Design review of a nanobody against a Rhizobium DUF2267 protein

The target, a DUF2267 domain-containing protein from Rhizobium: MNFIPSQTFSDSAHQAETWVVELSEYLHCERNEAYECLRSVLHALRDSMSQKAMADFSAHLPPLIRGLFYENWRPEHTQPCSNRMAFLASVGTRSVRLNDIGVEQATQNVFKLLDHRLSPPAIKKVKLAMNPSLGSLWPERPRQSNSAA

The starting nanobody: QVQLVESGGGLVQTGGSLRLSCAASGRTFDLYSMGWFRQAPGKEREFVSSIGAISRTTFYANSVKGRFTISRDNAKNTVYLQMNSLKAEDTAVYYCAASGHYSRGGPPESRVNYWGQGTQVTVSS

Modelled complex:
């Protein structure tokens, strides 16, 4: 047996920290501020999805980011967003720290992070779970055949 | 918790090249922005170059732009500084730095979390 028991949790923590570090570099902010942005946007995204869409999408998240996604989840509070402004309003209610960074900027950079970190199938699942009007929050990509992870 | 060890310094003639390496210990290397500072005798330590932890965005002091290139290899826990077209003014002790702080002009010295012990670079004419 080659399993080292503490390595699995340590690797998960490290991976989750790299997400927060990357977002902090996009936003030019402190890591605790990036963490709050990530949490707020993930929660707004989660609460705009059906339970099936949540399960399908969250299966692609790293373990600790998946845990953050489900933190304080209350299924009865699901509230599908009909447009971009409703989604941004939902994000903005979740943390006062977003007032300094800007709700739209925080949201766009979390979507940039997701687009960079997740596979195309995972990105497709989250886009299918959201209103098409949210498409403009995702990064514009040049047409490229090879993505490096 | 991170230890940094520089190498690659030495004596070189004006116009020459050197490549500095900084080996980092610890599993958290890829969580830190990495950089180089230098200190000439009798002068304050000054920023040379930095590279982001994830974005890999690079910044350079104006005095070294176009001559120096920073890079990092997270698989080897190593950051490099390729120094070309060296001048007498580049003579200094070069320090590797790791910082959890990220900004467009590199971290201020006060926000550096870990320093190496330094490696001497001497450029003679």

The site ran along a target helix from Ser10 to Tyr26, through a loop of His28, Cys29 and Glu30, and on to Arg31. The binder's CDR1 lay toward the start of that helix, CDR2 near its end and CDR3 against the loop. Residues are numbered sequentially along each chain, not by an antibody scheme.

Every structure and every verdict on binding was computed, not measured. Each trial edited the baseline, meaning the best design up to that point.

Trial 1 put arginine in place of Ile54 in CDR2, which lay against the target's Thr18, Val21 and Glu22 and made a backbone hydrogen bond with Glu25. The edit left a stronger predicted binder, which became the baseline. Arginine kept those contacts, and the binder's Ser55 settled against Glu25. Its long stem probably replaced isoleucine's packing while its charge suited the nearby glutamates, despite the target's Arg117 being close.

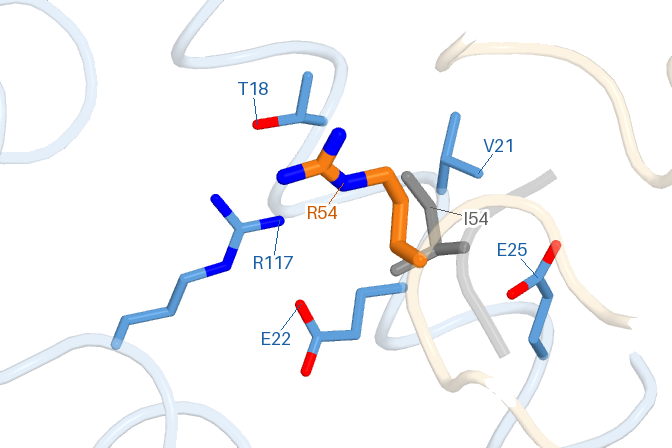
Arginine (orange) in place of Ile54 (gray), with the target's Thr18, Val21, Glu22, Glu25 and Arg117 in blue. Dashes in these pictures mark polar contacts in a single prediction; the text counts only contacts that most of the models share.

Trial 2 put serine in place of Asp30 in CDR1, which hydrogen-bonded to the target's His14. This binder was predicted to underperform the baseline and was dropped. It could not be placed reliably on the target, so any reason is tentative, but serine lacks aspartate's reach and charge.

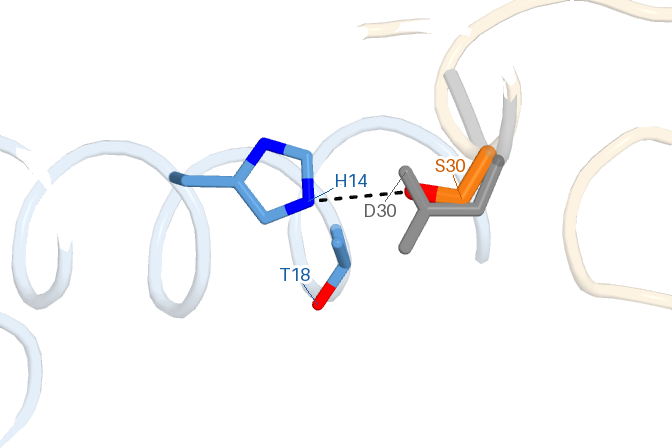
Serine in place of Asp30, with the target's His14 and Thr18.

Trial 3 put aspartate in place of Ser33 in CDR1, which only grazed the target's Glu25. Predicted binding was severely impaired, and the edit was discarded. No dependable complex emerged, though repulsion between the new carboxylate and Glu25 is a plausible cause.

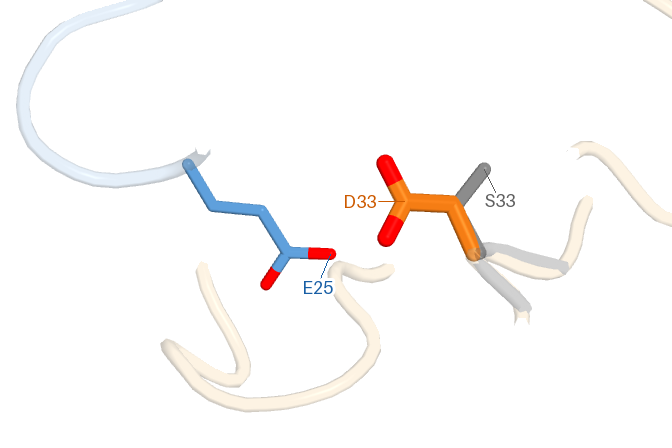
Aspartate in place of Ser33, laid onto the earlier design's pose, with the target's Glu25.

Trial 4 put aspartate in place of Gly100 in CDR3, which made a backbone hydrogen bond with the target's Arg31. The model indicated a stronger interface, and Asp100 joined the baseline. The same bond persisted and no salt bridge appeared. Longer-range attraction to Arg31, or a less flexible loop, may explain the gain.

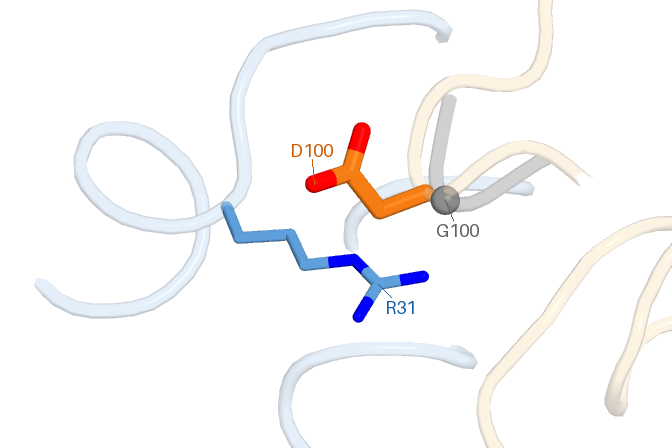
Aspartate in place of Gly100, with the target's Arg31.

Trial 5 put threonine in place of Ala53 and isoleucine in place of Tyr102. Both original residues met the target's Glu25, alanine through a backbone hydrogen bond and tyrosine through packing. The pair left a far weaker predicted binder and was rejected. Its position on the target was uncertain. Branched side chains may have crowded Glu25, but neither edit could be blamed separately.

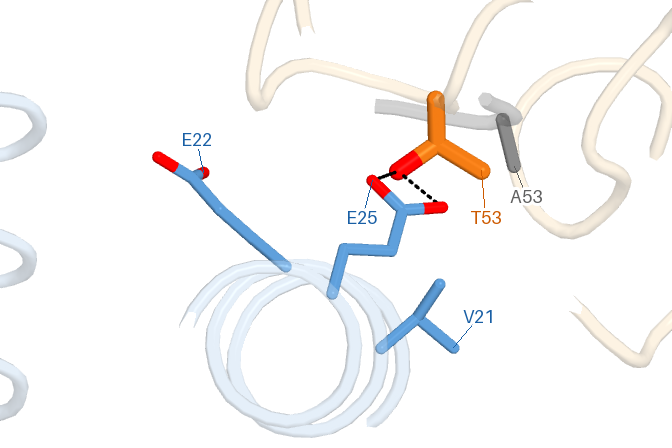
Threonine in place of Ala53, with the target's Val21, Glu22 and Glu25.

Trial 6 put threonine in place of Ser55, which hydrogen-bonded to the target's Glu25 through both backbone and side chain and rested against Glu25 and Tyr26. This binder roughly matched the baseline in the prediction, so serine stayed. Threonine reproduced every contact, suggesting that the hydroxyl mattered and an extra methyl made little difference.

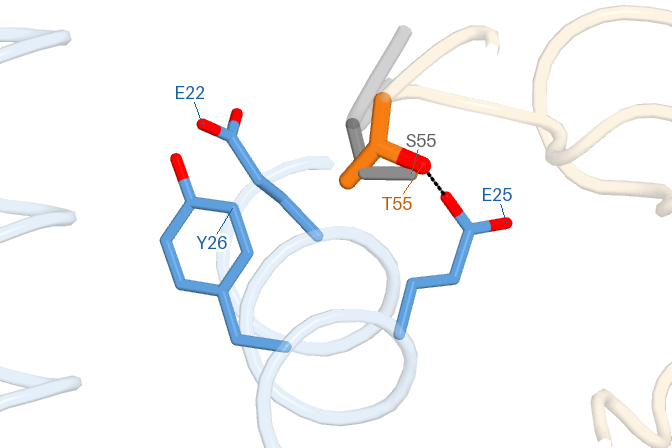
Threonine in place of Ser55, with the target's Glu22, Glu25 and Tyr26.

Trial 7 put phenylalanine in place of His101 in CDR3, which brushed the target's Glu30. Computed binding was essentially unchanged, and the baseline stood. The new ring lay against the target's Cys29 and Glu30, but the added contact brought no clear benefit.

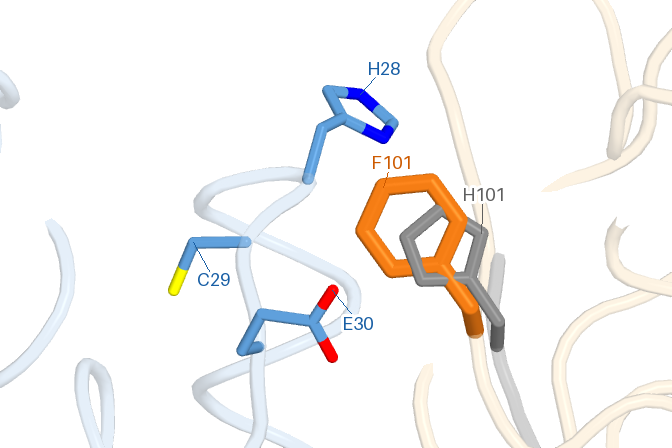
Phenylalanine in place of His101, with the target's His28, Cys29 and Glu30.

Trial 8 put isoleucine back in place of Arg54, which covered the target's Thr18, Val21 and Glu22, bonded to Glu25 through the backbone and sat near Arg117. The modelled interface weakened, so arginine stayed. Isoleucine no longer reached Thr18, and the binder's Ser55 lost touch with the target's Tyr26. As in trial 1, arginine's length and charge seemed to outweigh any repulsion from Arg117.

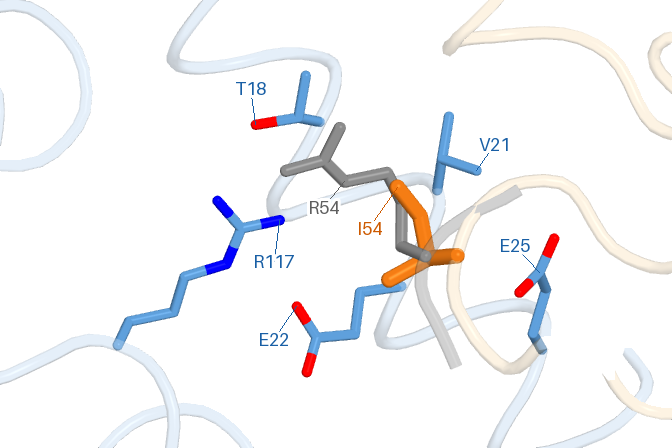
Isoleucine in place of Arg54, with the target's Thr18, Val21, Glu22, Glu25 and Arg117.

Trial 9 put asparagine in place of Asp30, the hydrogen-bond partner of the target's His14. The edit left a much weaker predicted binder and was set aside. Asparagine still bonded to His14 and is nearly the same size, which pointed to the lost negative charge as the likely cost.

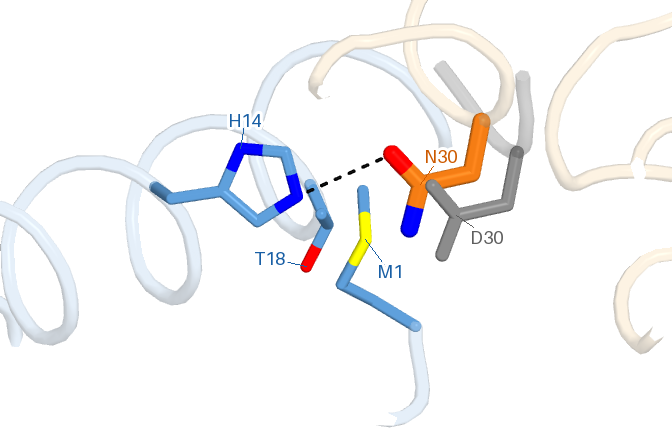
Asparagine in place of Asp30, with the target's Met1, His14 and Thr18.

Trial 10 put proline in place of Ser103 in CDR3, which made only glancing contact with the target's His28. This binder was predicted to outbind the baseline and replaced it. Proline touched His28 just as lightly, so contacts did not explain the gain. Its ring restricts the backbone and may have held CDR3 in a favorable shape.

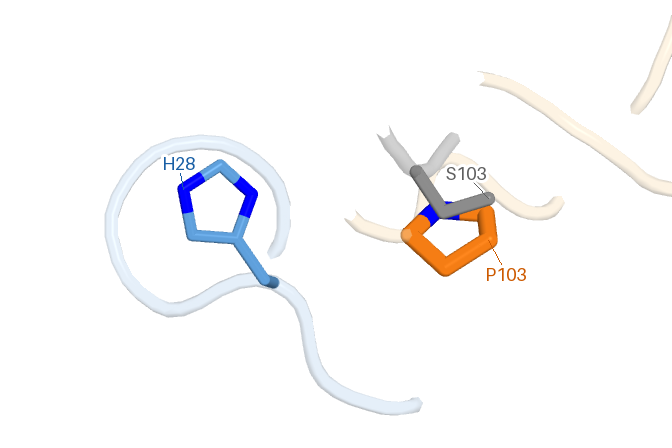
Proline in place of Ser103, with the target's His28.

Trial 11 put isoleucine in place of Arg56 in CDR2, which rested on Ala148 near the target's C-terminus. Predicted binding was impaired, and the edit was not kept. Isoleucine lay against the target's Glu25 and Tyr26 and made a backbone hydrogen bond with Glu25. However, the binder's Ser55 lost its hydrogen bonds to Glu25, and Arg54 gave up packing on Thr18 while gaining it on Glu25. The new contacts apparently came at the expense of better ones.

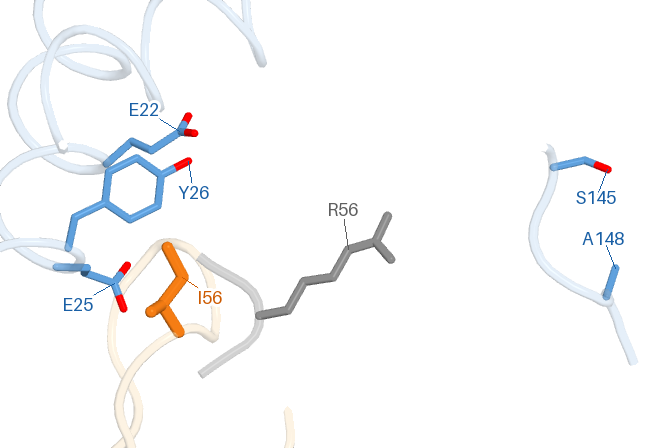
Isoleucine in place of Arg56, with the target's Glu22, Glu25, Tyr26, Ser145 and Ala148.

Trial 12 put arginine in place of Phe59 in CDR2, which skimmed the target's His28. The model showed a weaker interface, and phenylalanine stayed. Arginine made the same marginal contact, leaving the loss unexplained at the interface.

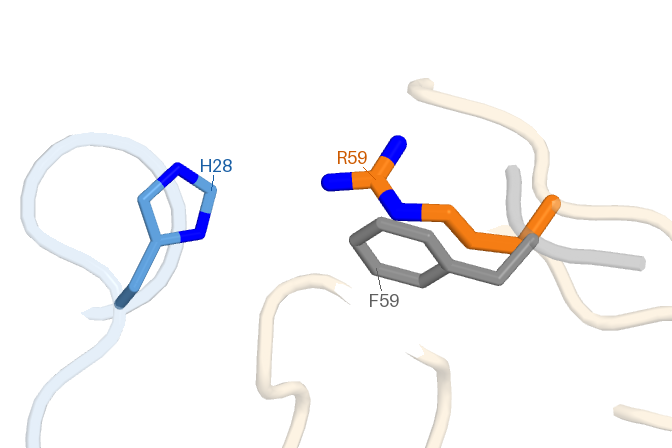
Arginine in place of Phe59, with the target's His28.

Trial 13 put lysine in place of Phe59, again changing that light contact with the target's His28. The edit left a weaker predicted binder and was dropped. Lysine also only skimmed His28. Taken together, the two substitutions suggested that the aromatic ring supported the binder's own structure, or that positive charge was unwelcome there.

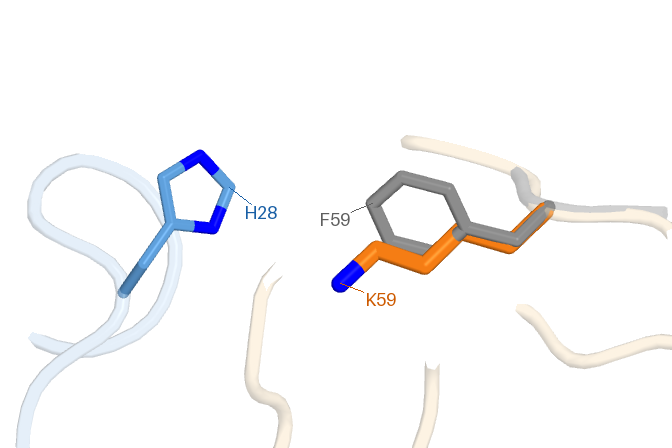
Lysine in place of Phe59, with the target's His28.

Trial 14 put threonine in place of Asp30, which still hydrogen-bonded to the target's His14. This binder was expected to underperform the baseline, so aspartate remained. Threonine kept a hydrogen bond to His14. With serine, asparagine and threonine all falling short, the carboxylate itself appeared to matter, perhaps because histidine can carry a positive charge.

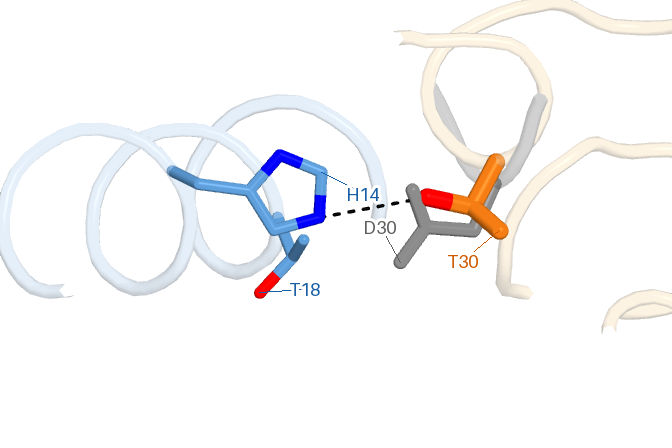
Threonine in place of Asp30, with the target's His14 and Thr18.

Trial 15 put glycine in place of Arg56, which lay on the target's Ala148, and phenylalanine in place of His101, which grazed the target's Cys29 and Glu30. Computed binding improved, and both edits entered the baseline. Glycine made no lasting target contact, phenylalanine packed against Cys29 and Glu30, and the binder's Leu31 gained contact with the target's Val21. Glycine may have let CDR2 settle without the disruption seen with isoleucine. Phenylalanine alone had been neutral on an earlier baseline, but glycine was never tested alone, so the gain belonged to the pair.

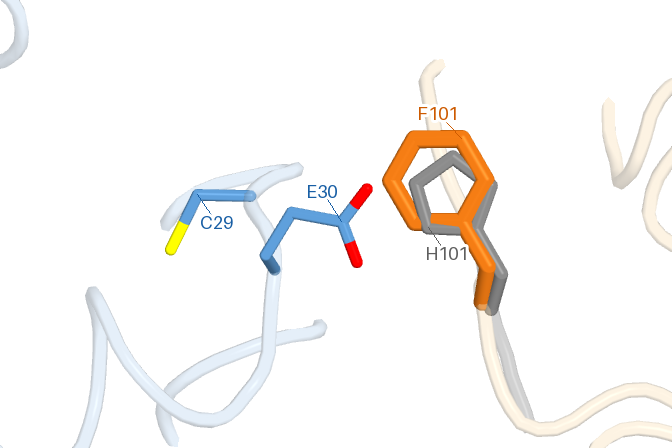
Phenylalanine in place of His101, with the target's Cys29 and Glu30.

Trial 16 put arginine in place of Ser55, which hydrogen-bonded to the target's Glu25 and lay against Glu25 and Tyr26, and leucine in place of Tyr102, which also rested on Glu25. The modelled interface weakened, and neither edit was kept. Arginine retained the backbone bond and the Tyr26 contact but lost the side-chain bond and packing with Glu25. Leucine left Glu25 and made a backbone hydrogen bond with the target's His28, while the binder's Arg27 lost its salt bridge to the target's Asp11. A looser hold on Glu25 probably contributed, though the edits could not be separated.

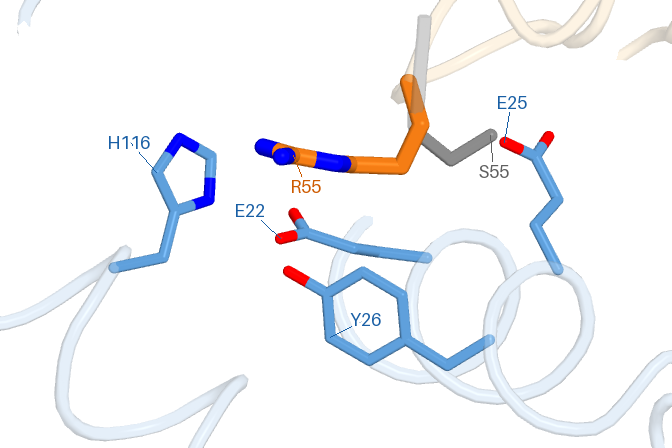
Arginine in place of Ser55, with the target's Glu22, Glu25, Tyr26 and His116.

The best design overall came from trial 15 and carried Arg54, Gly56, Asp100, Phe101 and Pro103. It was predicted to bind far better than the starting nanobody, with a confidently modelled interface.

Its sequence: QVQLVESGGGLVQTGGSLRLSCAASGRTFDLYSMGWFRQAPGKEREFVSSIGARSGTTFYANSVKGRFTISRDNAKNTVYLQMNSLKAEDTAVYYCAASDFYPRGGPPESRVNYWGQGTQVTVSS

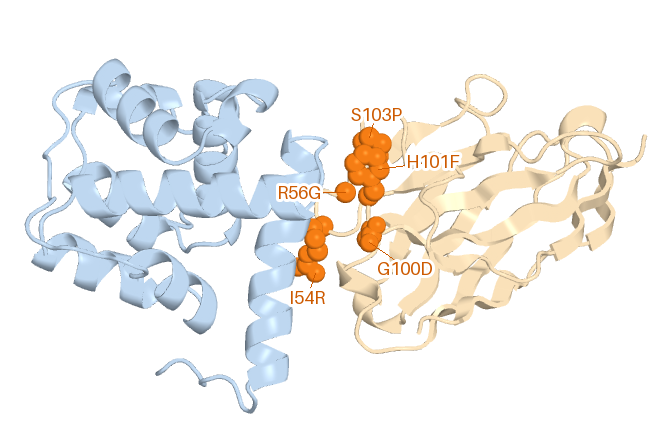
The final complex, with the target pale blue, the binder pale orange and the side chains that differ from the start as orange spheres.

The predictions favored a binder that surrounded the target's Glu25, with backbone hydrogen bonds from positions 53 to 55, a small hydroxyl side chain at 55 and tyrosine packing from 102. Along the target helix, they favored aspartate at binder position 30 facing His14, and arginine over isoleucine at 54 across Thr18, Val21 and Glu22. In CDR3 they favored aspartate at 100 near the target's Arg31 and proline at 103, while phenylalanine at 101 helped only in company with glycine at 56.

Other binder residues shared the interface but were never varied. Leu31 lay along the helix, Arg104 bonded to the target's His28, and Arg27 and Arg111 formed salt bridges with the target's Asp11 and Glu30, respectively.

The predictions argued against a neutral residue at binder position 30, aspartate at 33, isoleucine at 56 and a basic residue in place of Phe59. Both paired edits that removed Tyr102 also fared poorly. Added contact alone was no guide to improvement, least of all when it disturbed the hydrogen bonds to the target's Glu25.